Client: The target is an SCO family protein: MGSPRTRRARAGAAAAVASLLVLTACGGTERLEPASAESGGGMHGDTLDEPYVVPELTLTDTEGEDFDLVTDTDAPLTLVFFGFTNCPDVCNVVMSSLASARTRLSDAQREDLDVVFVTTDPARDDEATIRSYLDRFDPSFTGLTADIPTLTEAASAFSIFFEKGDRLPSGGYDVAHGSYVAAVTTDAEGRDRVPVVWDEQTSAAQFAEDVSTLLAR

The starting minibinder is: GYSDKEIKKVFKEQLKILDKKLPYKELFKEFMKVFEKNLKTKKQMRKMVKDLIEKVKNGKLTDFKSKEDRKNFMYVVWDLDHFLRIKR

Consultant: Every structure and ranking here is a prediction, with no measured affinity behind it.

Client: How does the binder fare with R46->A, I86->N and K87->F?

Consultant: It ranks far worse. In helix 3, R46 forms salt bridges with target D49 and E50, while loop residues I86 and K87 lie along target D46, T47 and D49. The mutant has no reliable placement; losing positive charge beside this acidic stretch is a plausible cause.

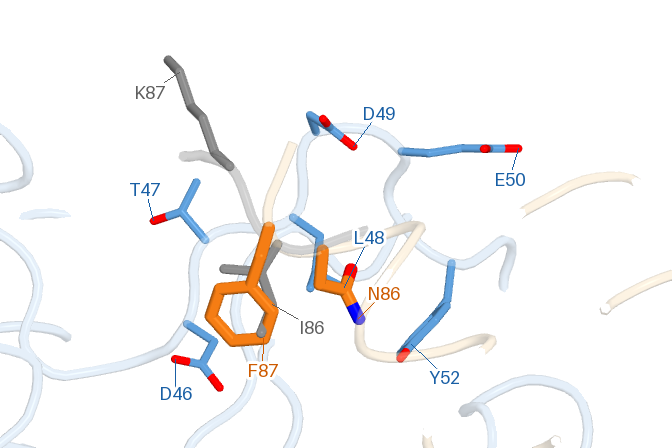
I86->N and K87->F on the earlier pose near target D46, T47 and D49, with old side chains gray, new ones orange and target residues blue. Only one of the repeated predictions is pictured each time, with dashes for its possible hydrogen bonds; a bond that most other predictions lack is treated as absent in the text.

Client: What about Y75->H in helix 4?

Consultant: It is inferior by the score. Y75 rests against target F161, and the smaller, more polar histidine may cover that ring poorly, though its position is uncertain.

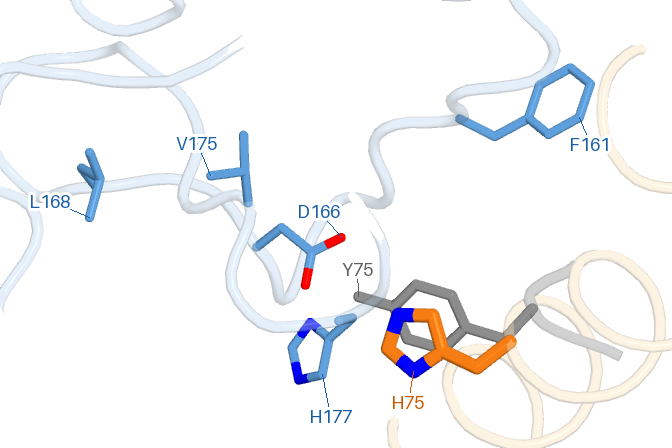
Y75->H near target F161, D166 and H177.

Client: And R46->M, K71->H and R85->L?

Consultant: That mutant ranks far worse. It removes the charges that pair R46 with target D49 and E50, and K71 with target D166. Also gone is helix 4's R85, which lies against target L48, E50 and Y52. No dependable pose emerges, and the blame cannot be divided.

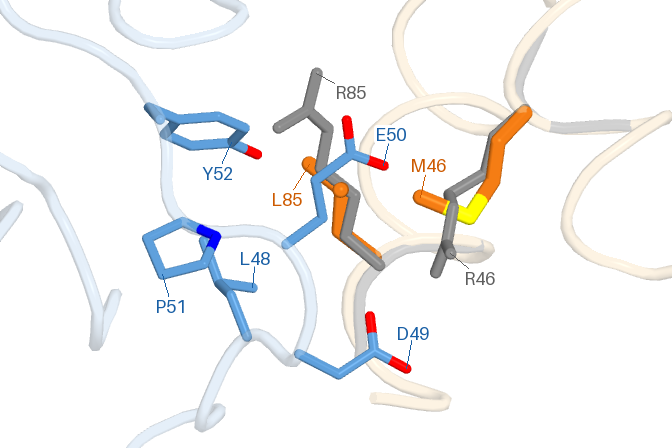
R85->L and R46->M on the earlier pose, beside target L48 through Y52.

Client: What do R70->G, I86->T and K87->R do?

Consultant: They leave it far inferior by the score. Glycine cannot keep R70's salt bridge to target E163 and may loosen helix 4. The loop mutations could also contribute, but the new contacts are unresolved.

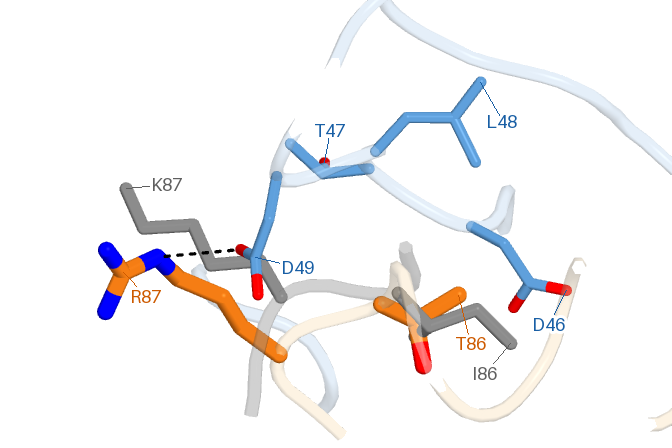
K87->R and I86->T beside target D46 through D49.

Client: And K87->H alone?

Consultant: It ranks worse. K87 hydrogen-bonds to target T47, backbone to backbone, and leans on target T47 and D49. The histidine mutant's pose is doubtful; a flexible, positive side chain may suit this acidic loop better.

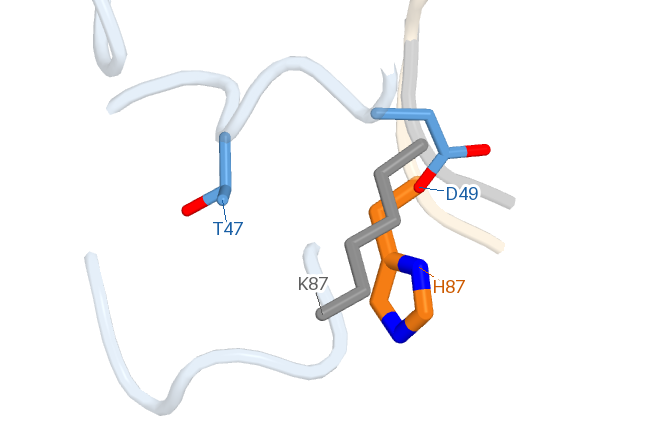
K87->H beside target T47 and D49.

Client: How about W78->H in helix 4?

Consultant: It ranks far better and becomes the incumbent. Tryptophan touches target S156, S159, I160 and F161, whereas histidine keeps only S159 and F161. The binder shifts, bringing its Y24 and N72 against target Y173. Perhaps the smaller ring suits this partly polar spot and lets the binder settle.

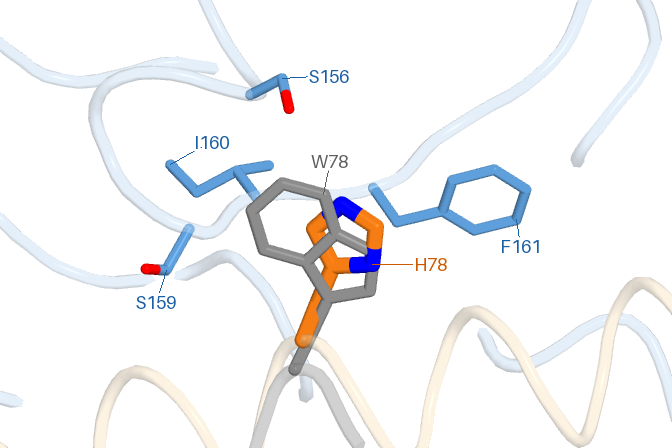
W78->H among target S156, S159, I160 and F161.

Client: What does K50->R in helix 3 do?

Consultant: It ranks about level, so K50 stays. Either side chain forms a salt bridge with target E50, suggesting that the charge is what counts. The pose moves, trading some contacts for others.

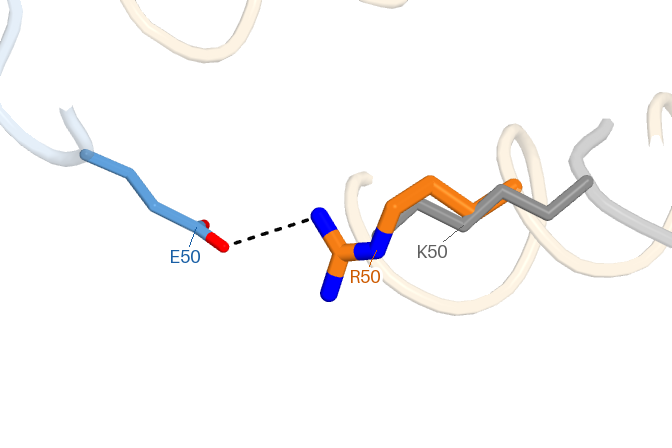
K50->R beside target E50.

Client: And K87->N?

Consultant: By the score, it is far inferior. Lysine's contacts with target T47 and D49 give way to an uncertain arrangement. Like histidine, asparagine lacks lysine's reach and dependable charge, which could explain both results.

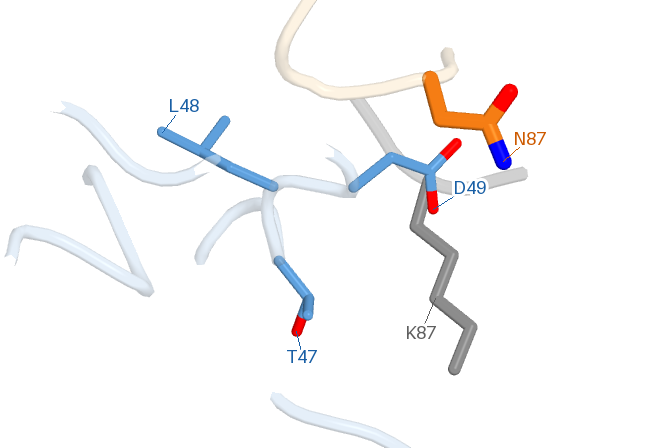
K87->N on the earlier pose, near target T47, L48 and D49.

Client: What about D79->Q, R85->N and I86->H?

Consultant: Together they rank far worse. In the incumbent, helix 4's D79 hydrogen-bonds to target H177, R85 to the target backbone at D49 and E50, and I86 touches target D46. Disturbing both regions may be too much, but the mutant cannot be placed well enough to tell.

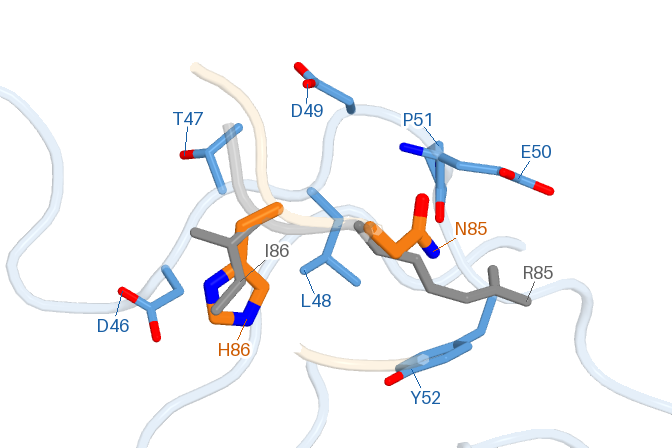
R85->N and I86->H on the earlier pose, along target D46 through Y52.

Client: And R46->P, R85->K and I86->Y?

Consultant: This mutant is far inferior by the score, and its pose is unreliable. Proline removes R46's bridges to target D49 and E50 and probably distorts helix 3. Lysine keeps R85's charge but offers fewer hydrogen bonds.

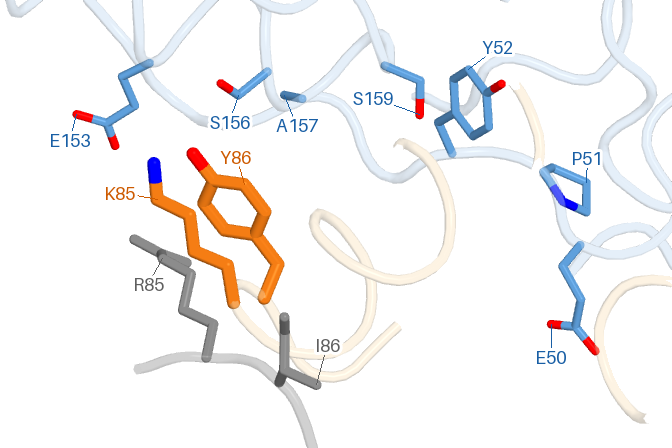
R85->K and I86->Y with target E50, Y52, E153 and S156.

Client: How do Y24->T, Y75->T and R85->I fare?

Consultant: They rank far worse. Helix 2's Y24 meets target Y173 and H177, while Y75 meets target F161 and H177 and hydrogen-bonds to target D166. Short, branched replacements probably cannot span those gaps or match R85's reach, though the new geometry is unclear.

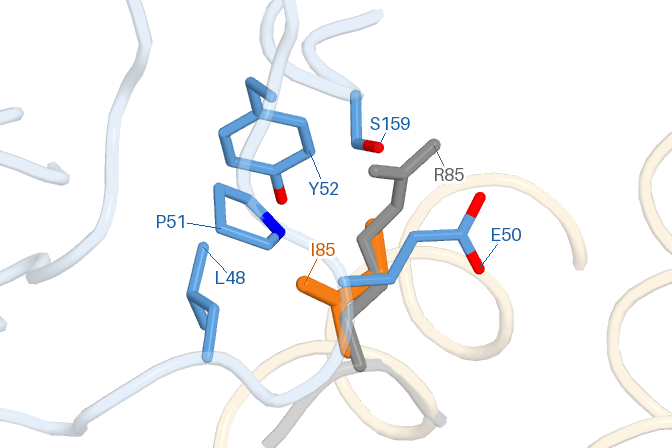
R85->I on the earlier pose, near target L48, E50 and Y52.

Client: What about N72->F in helix 4?

Consultant: The ranking hardly moves, and the incumbent stays. Asparagine touches target Y173; in the shifted pose, phenylalanine finds no lasting partner. That contact seems dispensable.

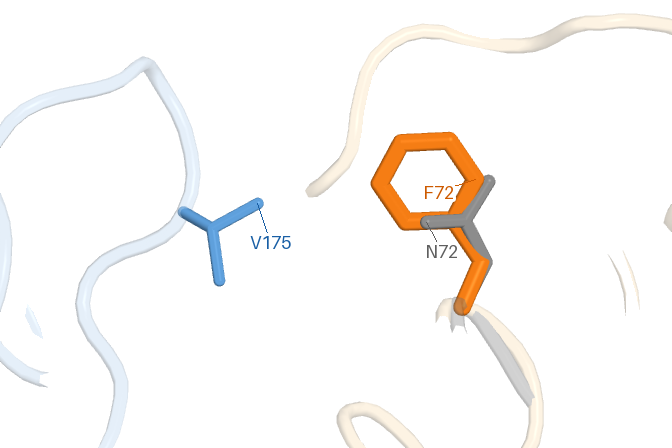
N72->F near target V175, with the old binder laid onto the new pose.

Client: And R85->V alone?

Consultant: It ranks worse. Valine retains contact with target L48 and Y52 and the backbone bond to target D49, but neither touches target E50 nor bonds to its backbone. Binder K42 and K50 also lose their salt bridges. Arginine's long, polar side chain apparently helps hold this target loop.

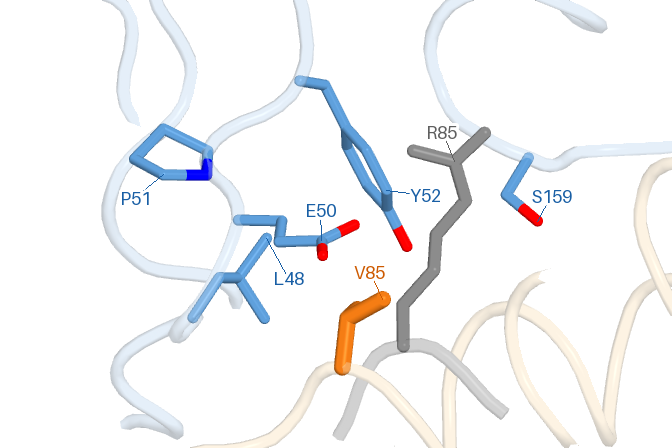
R85->V beside target L48, E50 and Y52.

Client: What comes of V49->A, K60->E and N72->I?

Consultant: Roughly a tie, so none is kept. Binder positions 49, in helix 3, and 60, in a loop, have no stable target contact before or after, and isoleucine meets target Y173 as asparagine does. R46 loses its bridge to target D49 at little apparent cost.

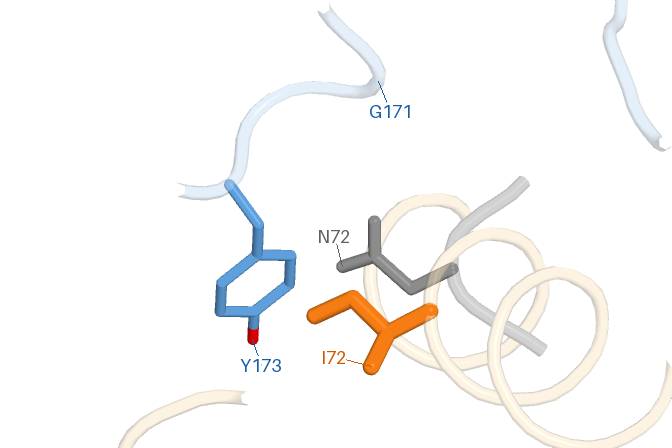
N72->I near target G171 and Y173.

Client: And K60->E, K71->R and H82->L?

Consultant: This mutant is superior by the score, and all three mutations carry forward. In helix 4, L82 keeps histidine's contacts with target Y52, Y180 and V197 and adds target L48, plausibly a better match for that hydrophobic patch. Position 71 switches its salt bridge from target D166 to E163, while E60 stays off the interface. Binder H78 and D81 gain hydrogen bonds to target S159 and Y52, respectively. No mutation can take sole credit.

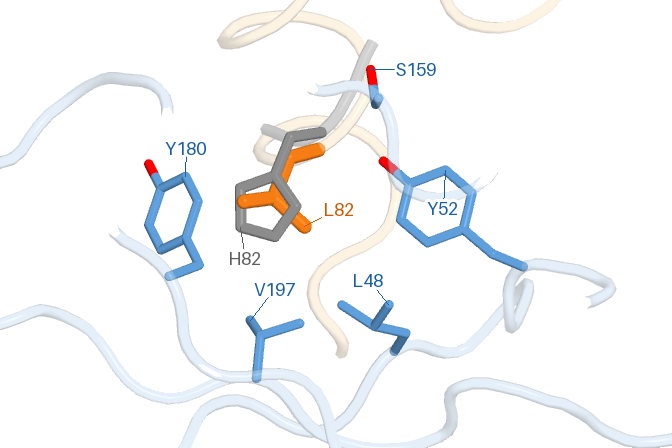
H82->L among target L48, Y52, Y180 and V197.

Client: What does reverting with R71->K do?

Consultant: The score is essentially unchanged, so R71 remains. The pose shifts and lysine pairs with target D166 instead of E163. Either acidic partner seems adequate.

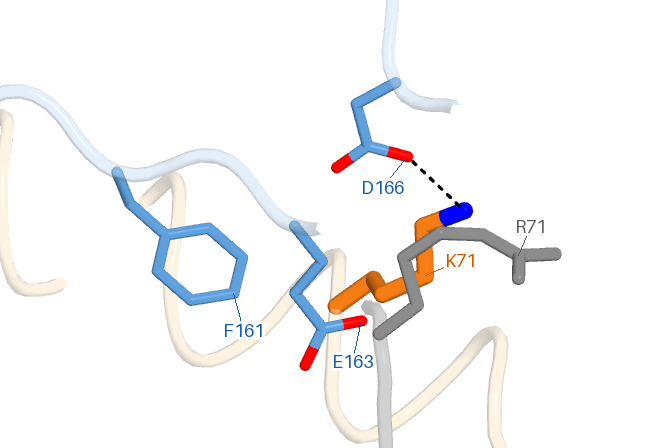
R71->K near target F161, E163 and D166.

Client: How about Y24->F, R71->Y and R85->L?

Consultant: That combination ranks far worse. As the binder shifts, F24 loses target Y173, Y71 exchanges the bridge to target E163 for contact with F161, and L85 keeps its packing but loses the bond to target E50's backbone. Binder K50, Y75 and D81 lose polar contacts too, suggesting that packing alone cannot compensate.

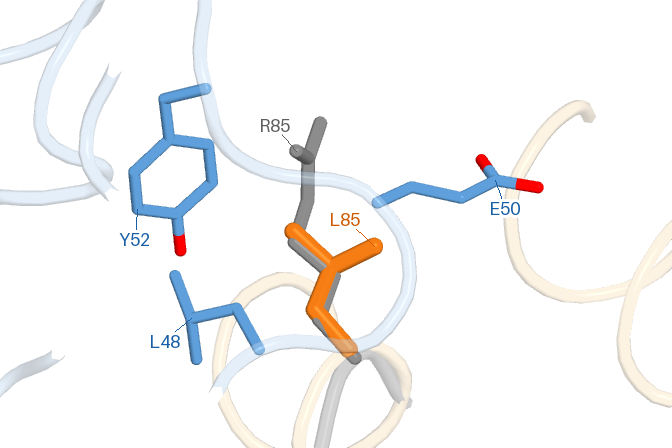
R85->L near target L48, E50 and Y52, with the old binder laid onto the new pose.

Client: And V56->F, R71->K and L82->H?

Consultant: It is inferior by the score. Position 56, in helix 3, stays off the interface, and K71 returns to target D166. H82 loses target L48, while binder H78 and D81 lose their recently gained hydrogen bonds. Since R71->K alone is neutral, losing leucine is the likeliest cause, though V56->F could disturb the fold.

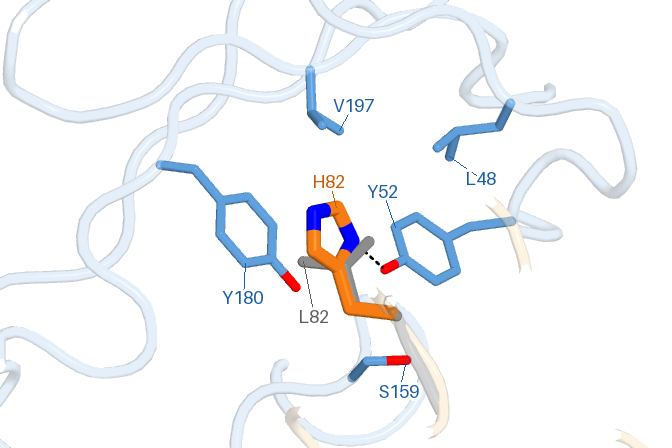
L82->H among target L48, Y52, Y180 and V197.

Client: Which design comes out best?

Consultant: The one carrying W78->H, K60->E, K71->R and H82->L, which ranks far better than the start and has a confidently predicted interface: GYSDKEIKKVFKEQLKILDKKLPYKELFKEFMKVFEKNLKTKKQMRKMVKDLIEKVKNGELTDFKSKEDRRNFMYVVHDLDLFLRIKR

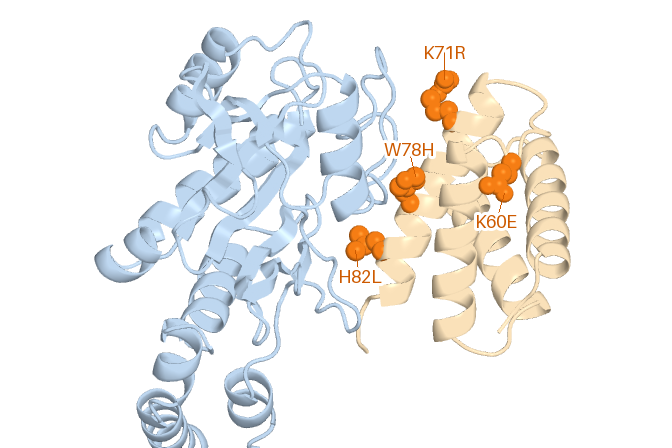
The final complex, with the target pale blue, the binder pale orange and the mutated side chains as orange spheres.

Client: So what does this target want from a binder?

Consultant: The predictions favor positive side chains facing its acidic loops: binder K42, R46 and K50 toward target D49 and E50, and binder R70 and R71 toward target E163. Lysine and arginine both serve at 50 and 71. The preference is more specific for arginine at 85 and lysine at 87, which run along the target's backbone.

In helix 4, they favor tyrosine at 75 and histidine over tryptophan at 78, both against target F161, and probably leucine at 82 against target L48, Y52, Y180 and V197. Binder position 72 is tolerant. They disfavor shortening or neutralizing 85 and 87, shrinking Y75, and combinations that strip away the interface's salt bridges.